# Designing a minibinder against a GCN5 family N-acetyltransferase

The target is a GCN5 family N-acetyltransferase from Gammaproteobacteria.

Target sequence: MNSSLEAGDSALTARDAKISDAPQILTFIQALAEYEKEPMAVTATVADIEAALFAPQATVTALIFEYNSASIGFAVYFQNFSTWLGRHGLFLEDLYIAPEYRRRGFGRAALRVLAQRAVNARCARFEWNVLNWNTPAIDLYEAVGAKPQSEWTGYRLDGAALRRFAAGE

Starting minibinder: MTFEEKKARVKRLFSDPEKREEYRRKAREAGYSDELVEGFFEALKDDEFLDDLVKVLEVRAKREGESWEELMDGLSEDELLDAWEFL

Predicted complex (target, then binder):
Amino acid sequence: MNSSLEAGDSALTARDAKISDAPQILTFIQALAEYEKEPMAVTATVADIEAALFAPQATVTALIFEYNSASIGFAVYFQNFSTWLGRHGLFLEDLYIAPEYRRRGFGRAALRVLAQRAVNARCARFEWNVLNWNTPAIDLYEAVGAKPQSEWTGYRLDGAALRRFAAGE
Amino acid sequence: MTFEEKKARVKRLFSDPEKREEYRRKAREAGYSDELVEGFFEALKDDEFLDDLVKVLEVRAKREGESWEELMDGLSEDELLDAWEFL
């Protein structure tokens, strides 16, 4: 038994997810969707998560955040590209820390890990979206120096509309 | 007010036992667990966390159009408990 093993900053650690984490990742995705007020929006299955993250040609990366050997959160990200910069960027799709581990610096620590990943991959920028009502998250993002890109509007074409348009209908 | 003075103000607020107990009571009324609140108090001992907390609060004050003093006066209220939720 060893109760005094860590010195210094023994807070958040991060590791690449393994395929065995897929059920936990789906649970975190569902919890994030509930926080974002869209509890019915998640249609992904464990098999979908396995295929997206762990197939040989996967382009999406997941991290598991740990504290005291517990999985307390996750992130999912992928690289995008800026033609103006001629360089890749890192786009953060999901970041989630379980509620009982919030307010302890882990949100900022998780962003720092991702920023380090972006720098190590020689990405020119690190980007994400946030719901406009989510002021606590926006406060954190601006505190770390991120700037809203409010001159751009995202557009989405999906579902039947996407299929009809692609078919020439 | 300098950044260091703001840090001292935040540290002083949450070091006062009466204010800590008031904060616990308000957090319980808002539905937060005792464990979550005690975790926050433990994090305040870390100087880097304190720096980050002050930066988040500065962003919040600017967004709300409040002076630092106005924001700090409201920190003992339920609606400001979420200002650093994701920190």

All structures and binding effects described here are computed predictions, not laboratory measurements.

## Helices 3 and 6 of the binder

The first mutant, L36I + G39V + D52E + E85D, is a far poorer predicted binder than the starting design. In the starting binder, L36 packs against target R103, G39 grazes target R104, and D52 forms a salt bridge with target R108. Binder E85 pairs with target R102 and shares a backbone hydrogen bond with target R103. The mutant has no reliable pose, so no single mutation can be blamed. The starting design remains the parent, the best design so far, on which each new mutant is built.

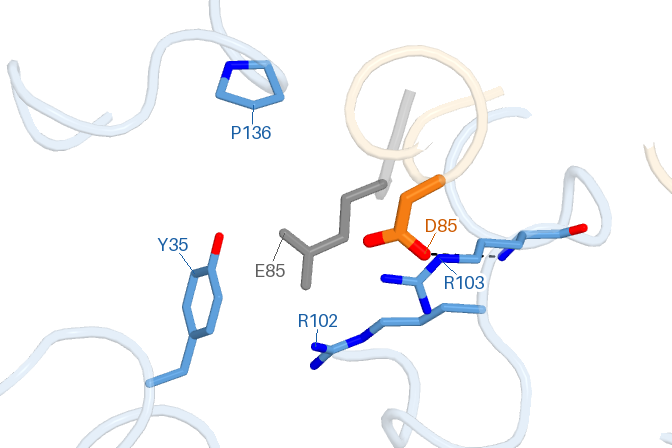
E85D near target Y35, R102, R103 and P136, with the old side chain in gray, the new one in orange and target residues in blue. Here and below, any dashes link polar atoms that lie close in one sampled model; the text counts only contacts that most of the models share.

With Y32D + R60Y + W84K + E85N, computed binding goes down. The parent's Y32 and W84 both lie against target R103, Y32 also hydrogen-bonding to it, while its R60 and E85 form salt bridges with target D139 and R102. The mutant gives up the charges behind both bridges and puts a lysine where it could meet an arginine. Either could be costly, but its pose is too uncertain to tell.

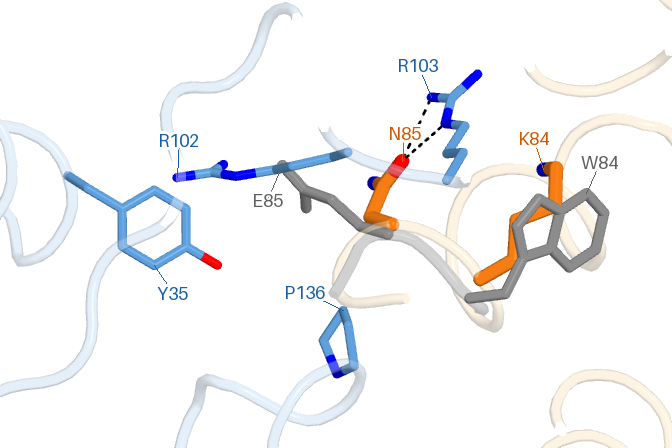
E85N and W84K beside target Y35, R102, R103 and P136.

The single mutation F86M is predicted to be harmful. Binder F86, in the C-terminal tail, nestles among target Y35, R102, P136 and A137. Methionine is also hydrophobic, yet the mutant cannot be placed with confidence, suggesting that this site suits a flat, rigid ring better than a flexible chain.

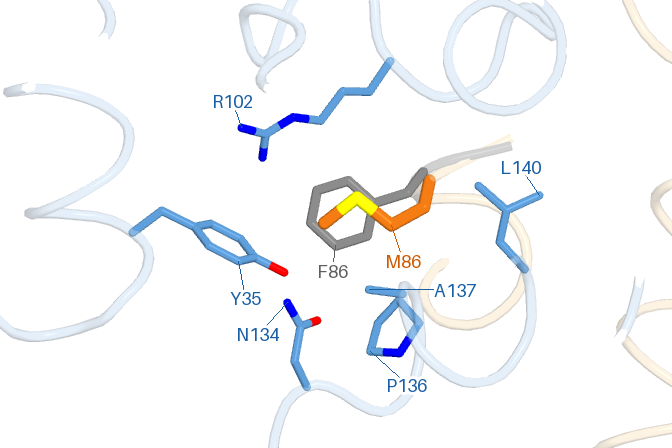
F86M among target Y35, R102, N134, P136, A137 and L140.

G39D is disfavored by the calculation. Binder G39, in helix 3, only brushes target R104. An aspartate might be expected to pair with that arginine, but no dependable complex emerges, and the parent's slight contact does not explain why.

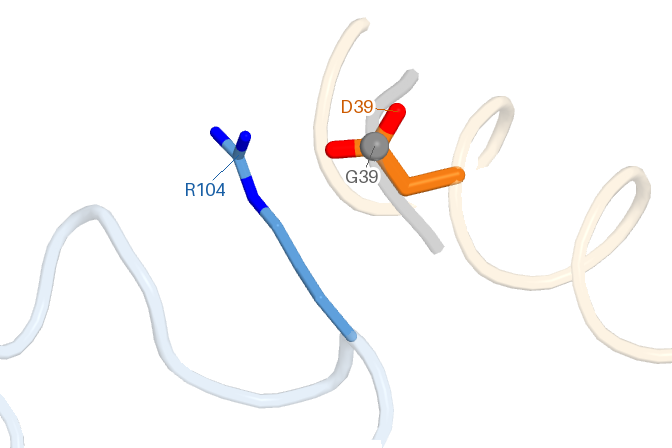
G39D next to target R104.

Computed binding falls sharply with D82I. The parent's D82, in helix 6, rests on target P136. Although isoleucine seems a reasonable partner for proline, the mutant has no well-defined pose. Its branched shape or the missing negative charge may be responsible.

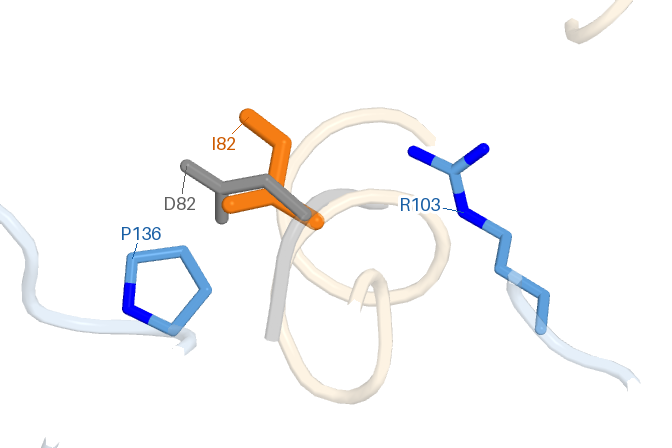
D82I with target R103 and P136.

## Helix 4 and the surrounding contacts

D52G is strongly favored by the calculation. Binder D52, in helix 4, packs and forms a salt bridge with target R108, which the glycine hardly reaches. Binder E48 now engages that arginine through a salt bridge and a hydrogen bond involving the backbone. Binder V56 also gains packing on target D139, while binder E85 stops packing on target R102. Removing the side chain may let the helix settle more comfortably, with a neighbor supplying the charge. This mutant becomes the parent.

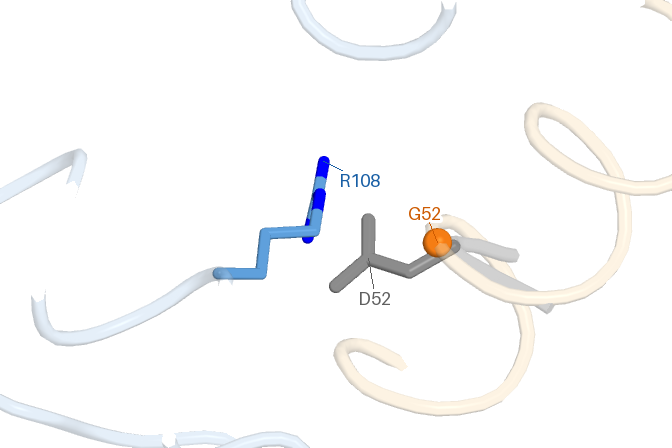
D52G opposite target R108.

Y32A + K55N + D82S + F86H is a much poorer predicted binder. In the parent, Y32 hydrogen-bonds to target R103, K55 touches target A143 near the like-charged R108, and D82 now only skims target P136. No trustworthy pose is found for the mutant. Replacing binder F86 with a smaller, more polar ring is a plausible cause, given the methionine result, but its effect is not isolated.

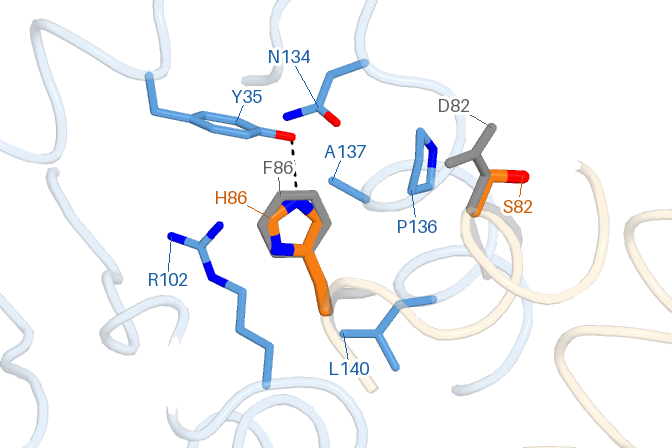
F86H and D82S with target Y35, R102, N134, P136, A137 and L140.

The combination L36R + G39A + E48D + L87P is predicted to be very harmful. The parent's L36 and G39 face target R103 and R104, its E48 bridges to target R108 and R112, and its terminal L87 makes backbone hydrogen bonds with target R103, R104 and G105. The mutant's placement is unresolved, though chemistry offers several suspects. Arginine adds positive charge beside an already positive loop, aspartate has less reach than glutamate, and proline has no backbone NH to donate.

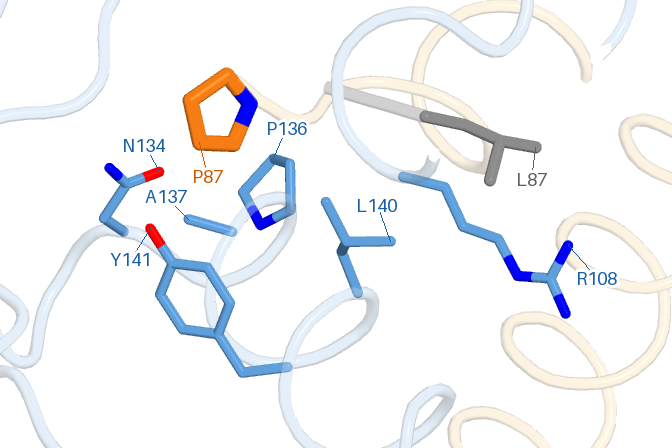
L87P, with the mutant overlaid on the parent's pose, near target R108, N134, P136, A137, L140 and Y141.

V59A lowers computed binding a great deal. Binder V59, in helix 4, packs against target D139, E142 and A143, whereas alanine reaches only E142. Binder V56 also loses target L140, and binder A43 loses target R104. New contacts from binder D82 and F86 apparently do not compensate, so the valine's bulk seems to help seat helix 4 against the target's helix.

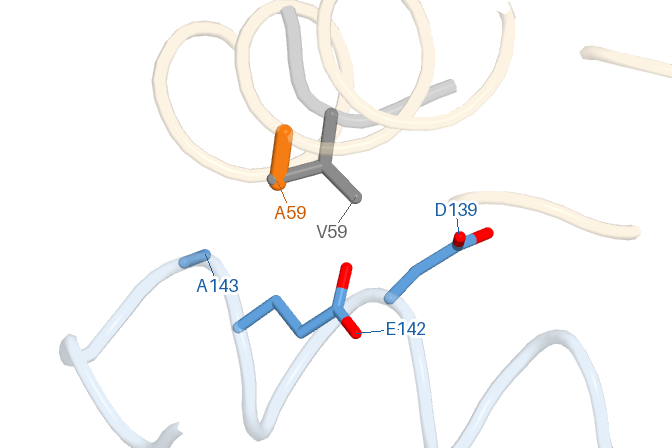
V59A facing target D139, E142 and A143.

## The target's R102–G105 loop

On its own, Y32D is predicted to be helpful. This binder loop position exchanges packing and a hydrogen bond with target R103 for a salt bridge to it. Binder F40, D82 and E85 gain packing on target R103, P136 and R102, respectively, although binder L81 loses its hydrogen bond to R103 and E85 no longer packs there. A carboxylate plausibly suits this arginine-rich loop. The same mutation appeared in the second mutant, on an earlier parent, which shows how little a group's result says about each member. Y32D is carried forward.

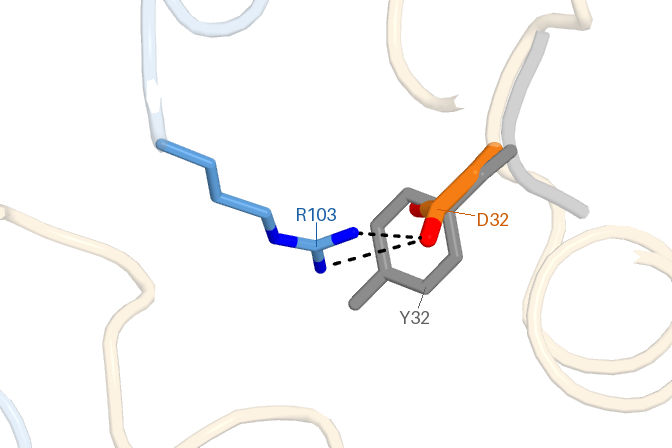
Y32D beside target R103.

E85F makes a poorer predicted binder. The parent's E85 forms salt bridges with target R102 and R103, along with a backbone hydrogen bond to R103. Phenylalanine packs on target Y35 and R102 but keeps none of these polar links, and binder R63 and D82 slip away from target T135 and P136. The added hydrophobic contact seems an inadequate substitute for charge pairing.

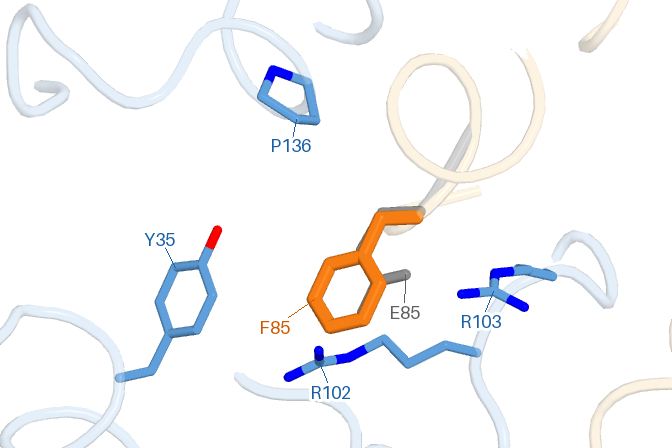
E85F with target Y35, R102, R103 and P136.

For A83Q + W84Y + E85Q + L87W, computed binding drops steeply. Binder position 83 goes from glancing contact with target P136 and D139 to nothing steady. The tyrosine at 84 gives up the packing on target R103, and the neutral glutamine at 85 packs on target Y35 and R102 without salt bridges. The terminal tryptophan still bonds to the loop's backbone but leans on target R103 instead of R108. Losing the charge at binder position 85 may again contribute.

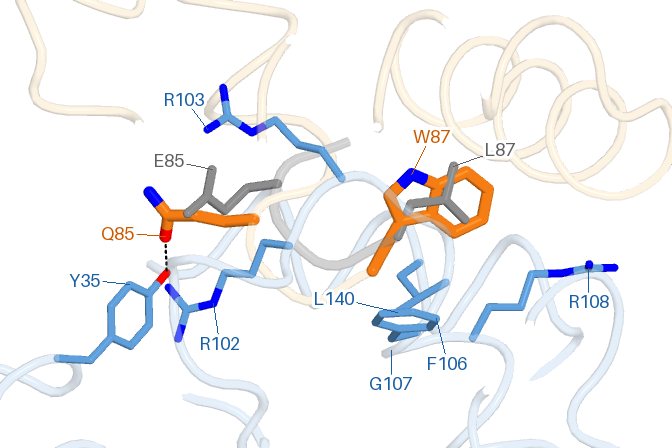
L87W and E85Q among target Y35, R102, R103, F106, G107, R108 and L140.

The calculation strongly disfavors A43S + F49V + K55Y + E85G. Binder S43 keeps the packing on target R104 and adds a hydrogen bond to the backbone of target R103, while binder Y55 packs on target R108 where lysine placed a like charge. However, binder F49 covers target R103, R104 and G105, and valine touches only R104. Glycine at 85 also abandons both salt bridges. These losses probably outweigh the gains.

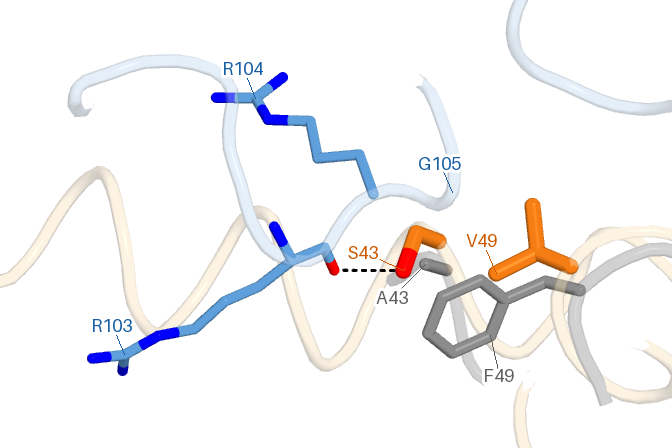
F49V and A43S against target R103, R104 and G105.

Computed binding goes up with F49Y. The binder's ring, in helix 4, still lies across target R103, R104 and G105, and the tyrosine adds a hydrogen bond to the backbone of R103. With no other contacts changing, the new hydroxyl is the likely source of the gain. This mutant is the new parent.

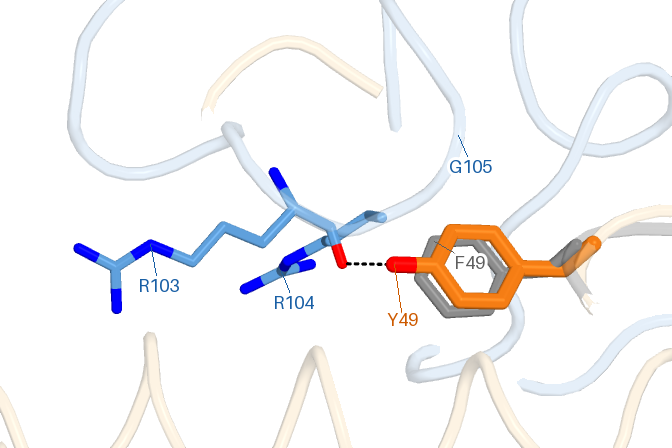
F49Y over target R103, R104 and G105.

## The loop's flanks and the target's N-terminal region

A43W + E48V + W84Q + L87F is predicted to be harmful. Binder W43 extends beyond target R104 to target L5, E6 and A7. Binder V48 retains a backbone hydrogen bond to target R108 and avoids the like charge of target D9, but forfeits the salt bridge with target R112. Binder Q84 and F87 largely preserve their predecessors' contacts. Meanwhile binder L36 stops packing on target R103, and binder Y49 on R103 and G105. Extra contact at the edge may come at the expense of fit at the center.

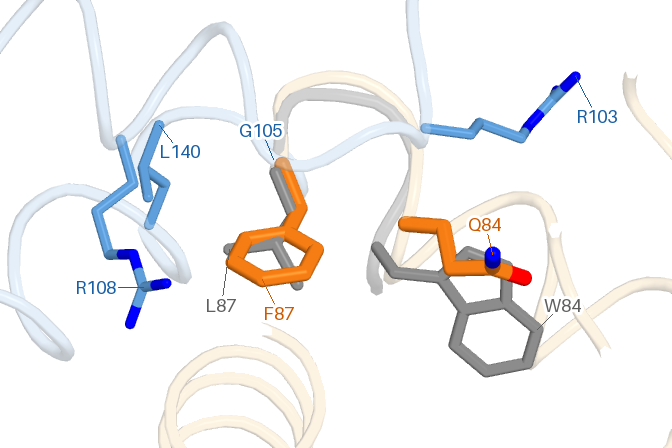
L87F and W84Q near target R103, G105, R108 and L140.

G39R + E42V + R60N + A83R gives a far poorer predicted binder. Binder R39 packs on target R104 but brings two positive charges together, and V42 loses the glutamate's contact with target L5. Binder N60 offers target D139 a hydrogen bond in place of packing and a salt bridge, while R83, like the alanine, scarcely touches target P136 and D139. Poorer charge matching is a reasonable explanation, despite a new bridge between binder D82 and target R103.

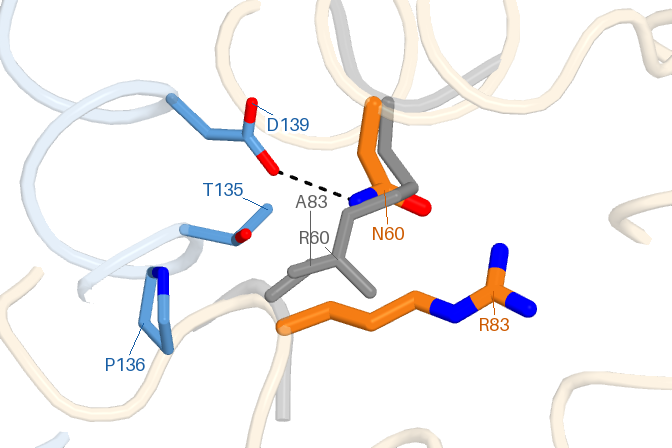
R60N and A83R with target T135, P136 and D139.

Y49T is heavily disfavored by the calculation. The parent's Y49 both covers the target loop and hydrogen-bonds to it, whereas threonine only grazes target R104 and G105. Binder L36, E48 and V56 lose contacts as well. A hydroxyl alone appears insufficient, since the ring supplies both the packing surface and the reach.

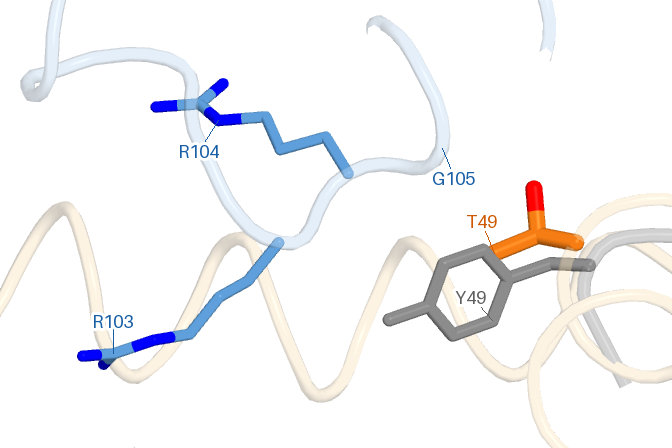
Y49T facing target R103, R104 and G105.

G39A + F40Q + D46S + W84M is predicted to be helpful. Binder A39 packs on target R104, which glycine only brushed. Binder Q40 turns a marginal contact with target R103 into packing and hydrogen-bonds to the backbone of target R102. Binder S46 loses a faint contact with target A7 and G8, and M84 packs on target R103 as tryptophan did. Target R102 also gains a hydrogen bond from binder A30 and a salt bridge from binder D32, although binder E85 loses its backbone bond to target R103. Fuller engagement of the loop may explain the gain, but no mutation can be credited alone. All four are kept.

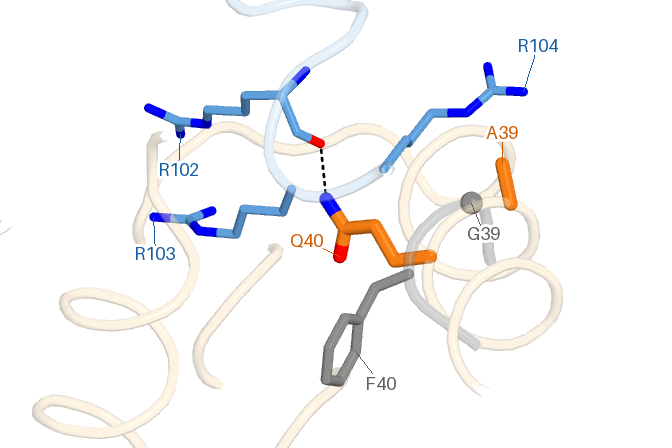
F40Q and G39A beside target R102, R103 and R104.

## The complete interface

The best design carries Y32D + G39A + F40Q + D46S + F49Y + D52G + W84M. It is a far better predicted binder than the starting design, and its interface is modelled with confidence.

Final minibinder: MTFEEKKARVKRLFSDPEKREEYRRKAREAGDSDELVEAQFEALKSDEYLDGLVKVLEVRAKREGESWEELMDGLSEDELLDAMEFL

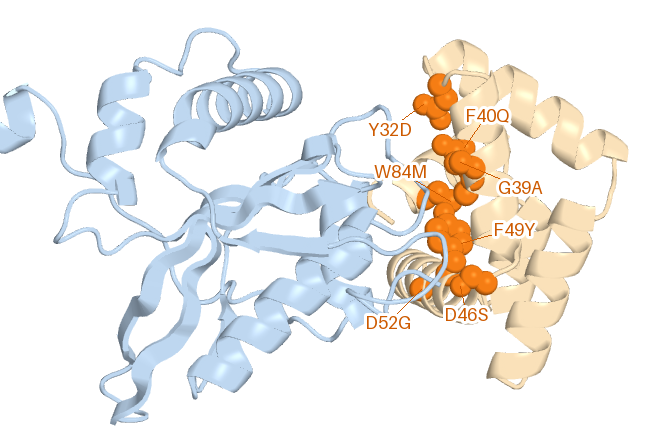
The final complex, with the target in pale blue, the binder in pale orange and side chains that differ from the start as orange spheres.

The predictions favor a binder that surrounds the target's R102–G105 loop, meeting both its charges and its backbone. Acidic residues at binder positions 32 and 85 pair with target R102 and R103, and tyrosine at 49 combines broad packing with a hydrogen bond. Binder Q40 and L87 add bonds to the loop's backbone, while A39 and A43 fit against target R104, although these four are never tested singly. Phenylalanine is preferred at binder position 86, against target Y35, P136 and A137.

Along binder helix 4, the favored pattern is glutamate at 48 for target R108 and R112, glycine at 52, and valine at 59 against target E142 and A143. Binder R60 and R63 complement the acidic patch of target D139 and E142.

The calculations argue against shrinking binder residues 49 or 59, removing the charge at 85, or introducing aspartate at 39, isoleucine at 82 or methionine at 86. On the weaker evidence of combined mutations, they also discourage new positive charges beside the target's arginine loop and proline at the binder's C-terminus.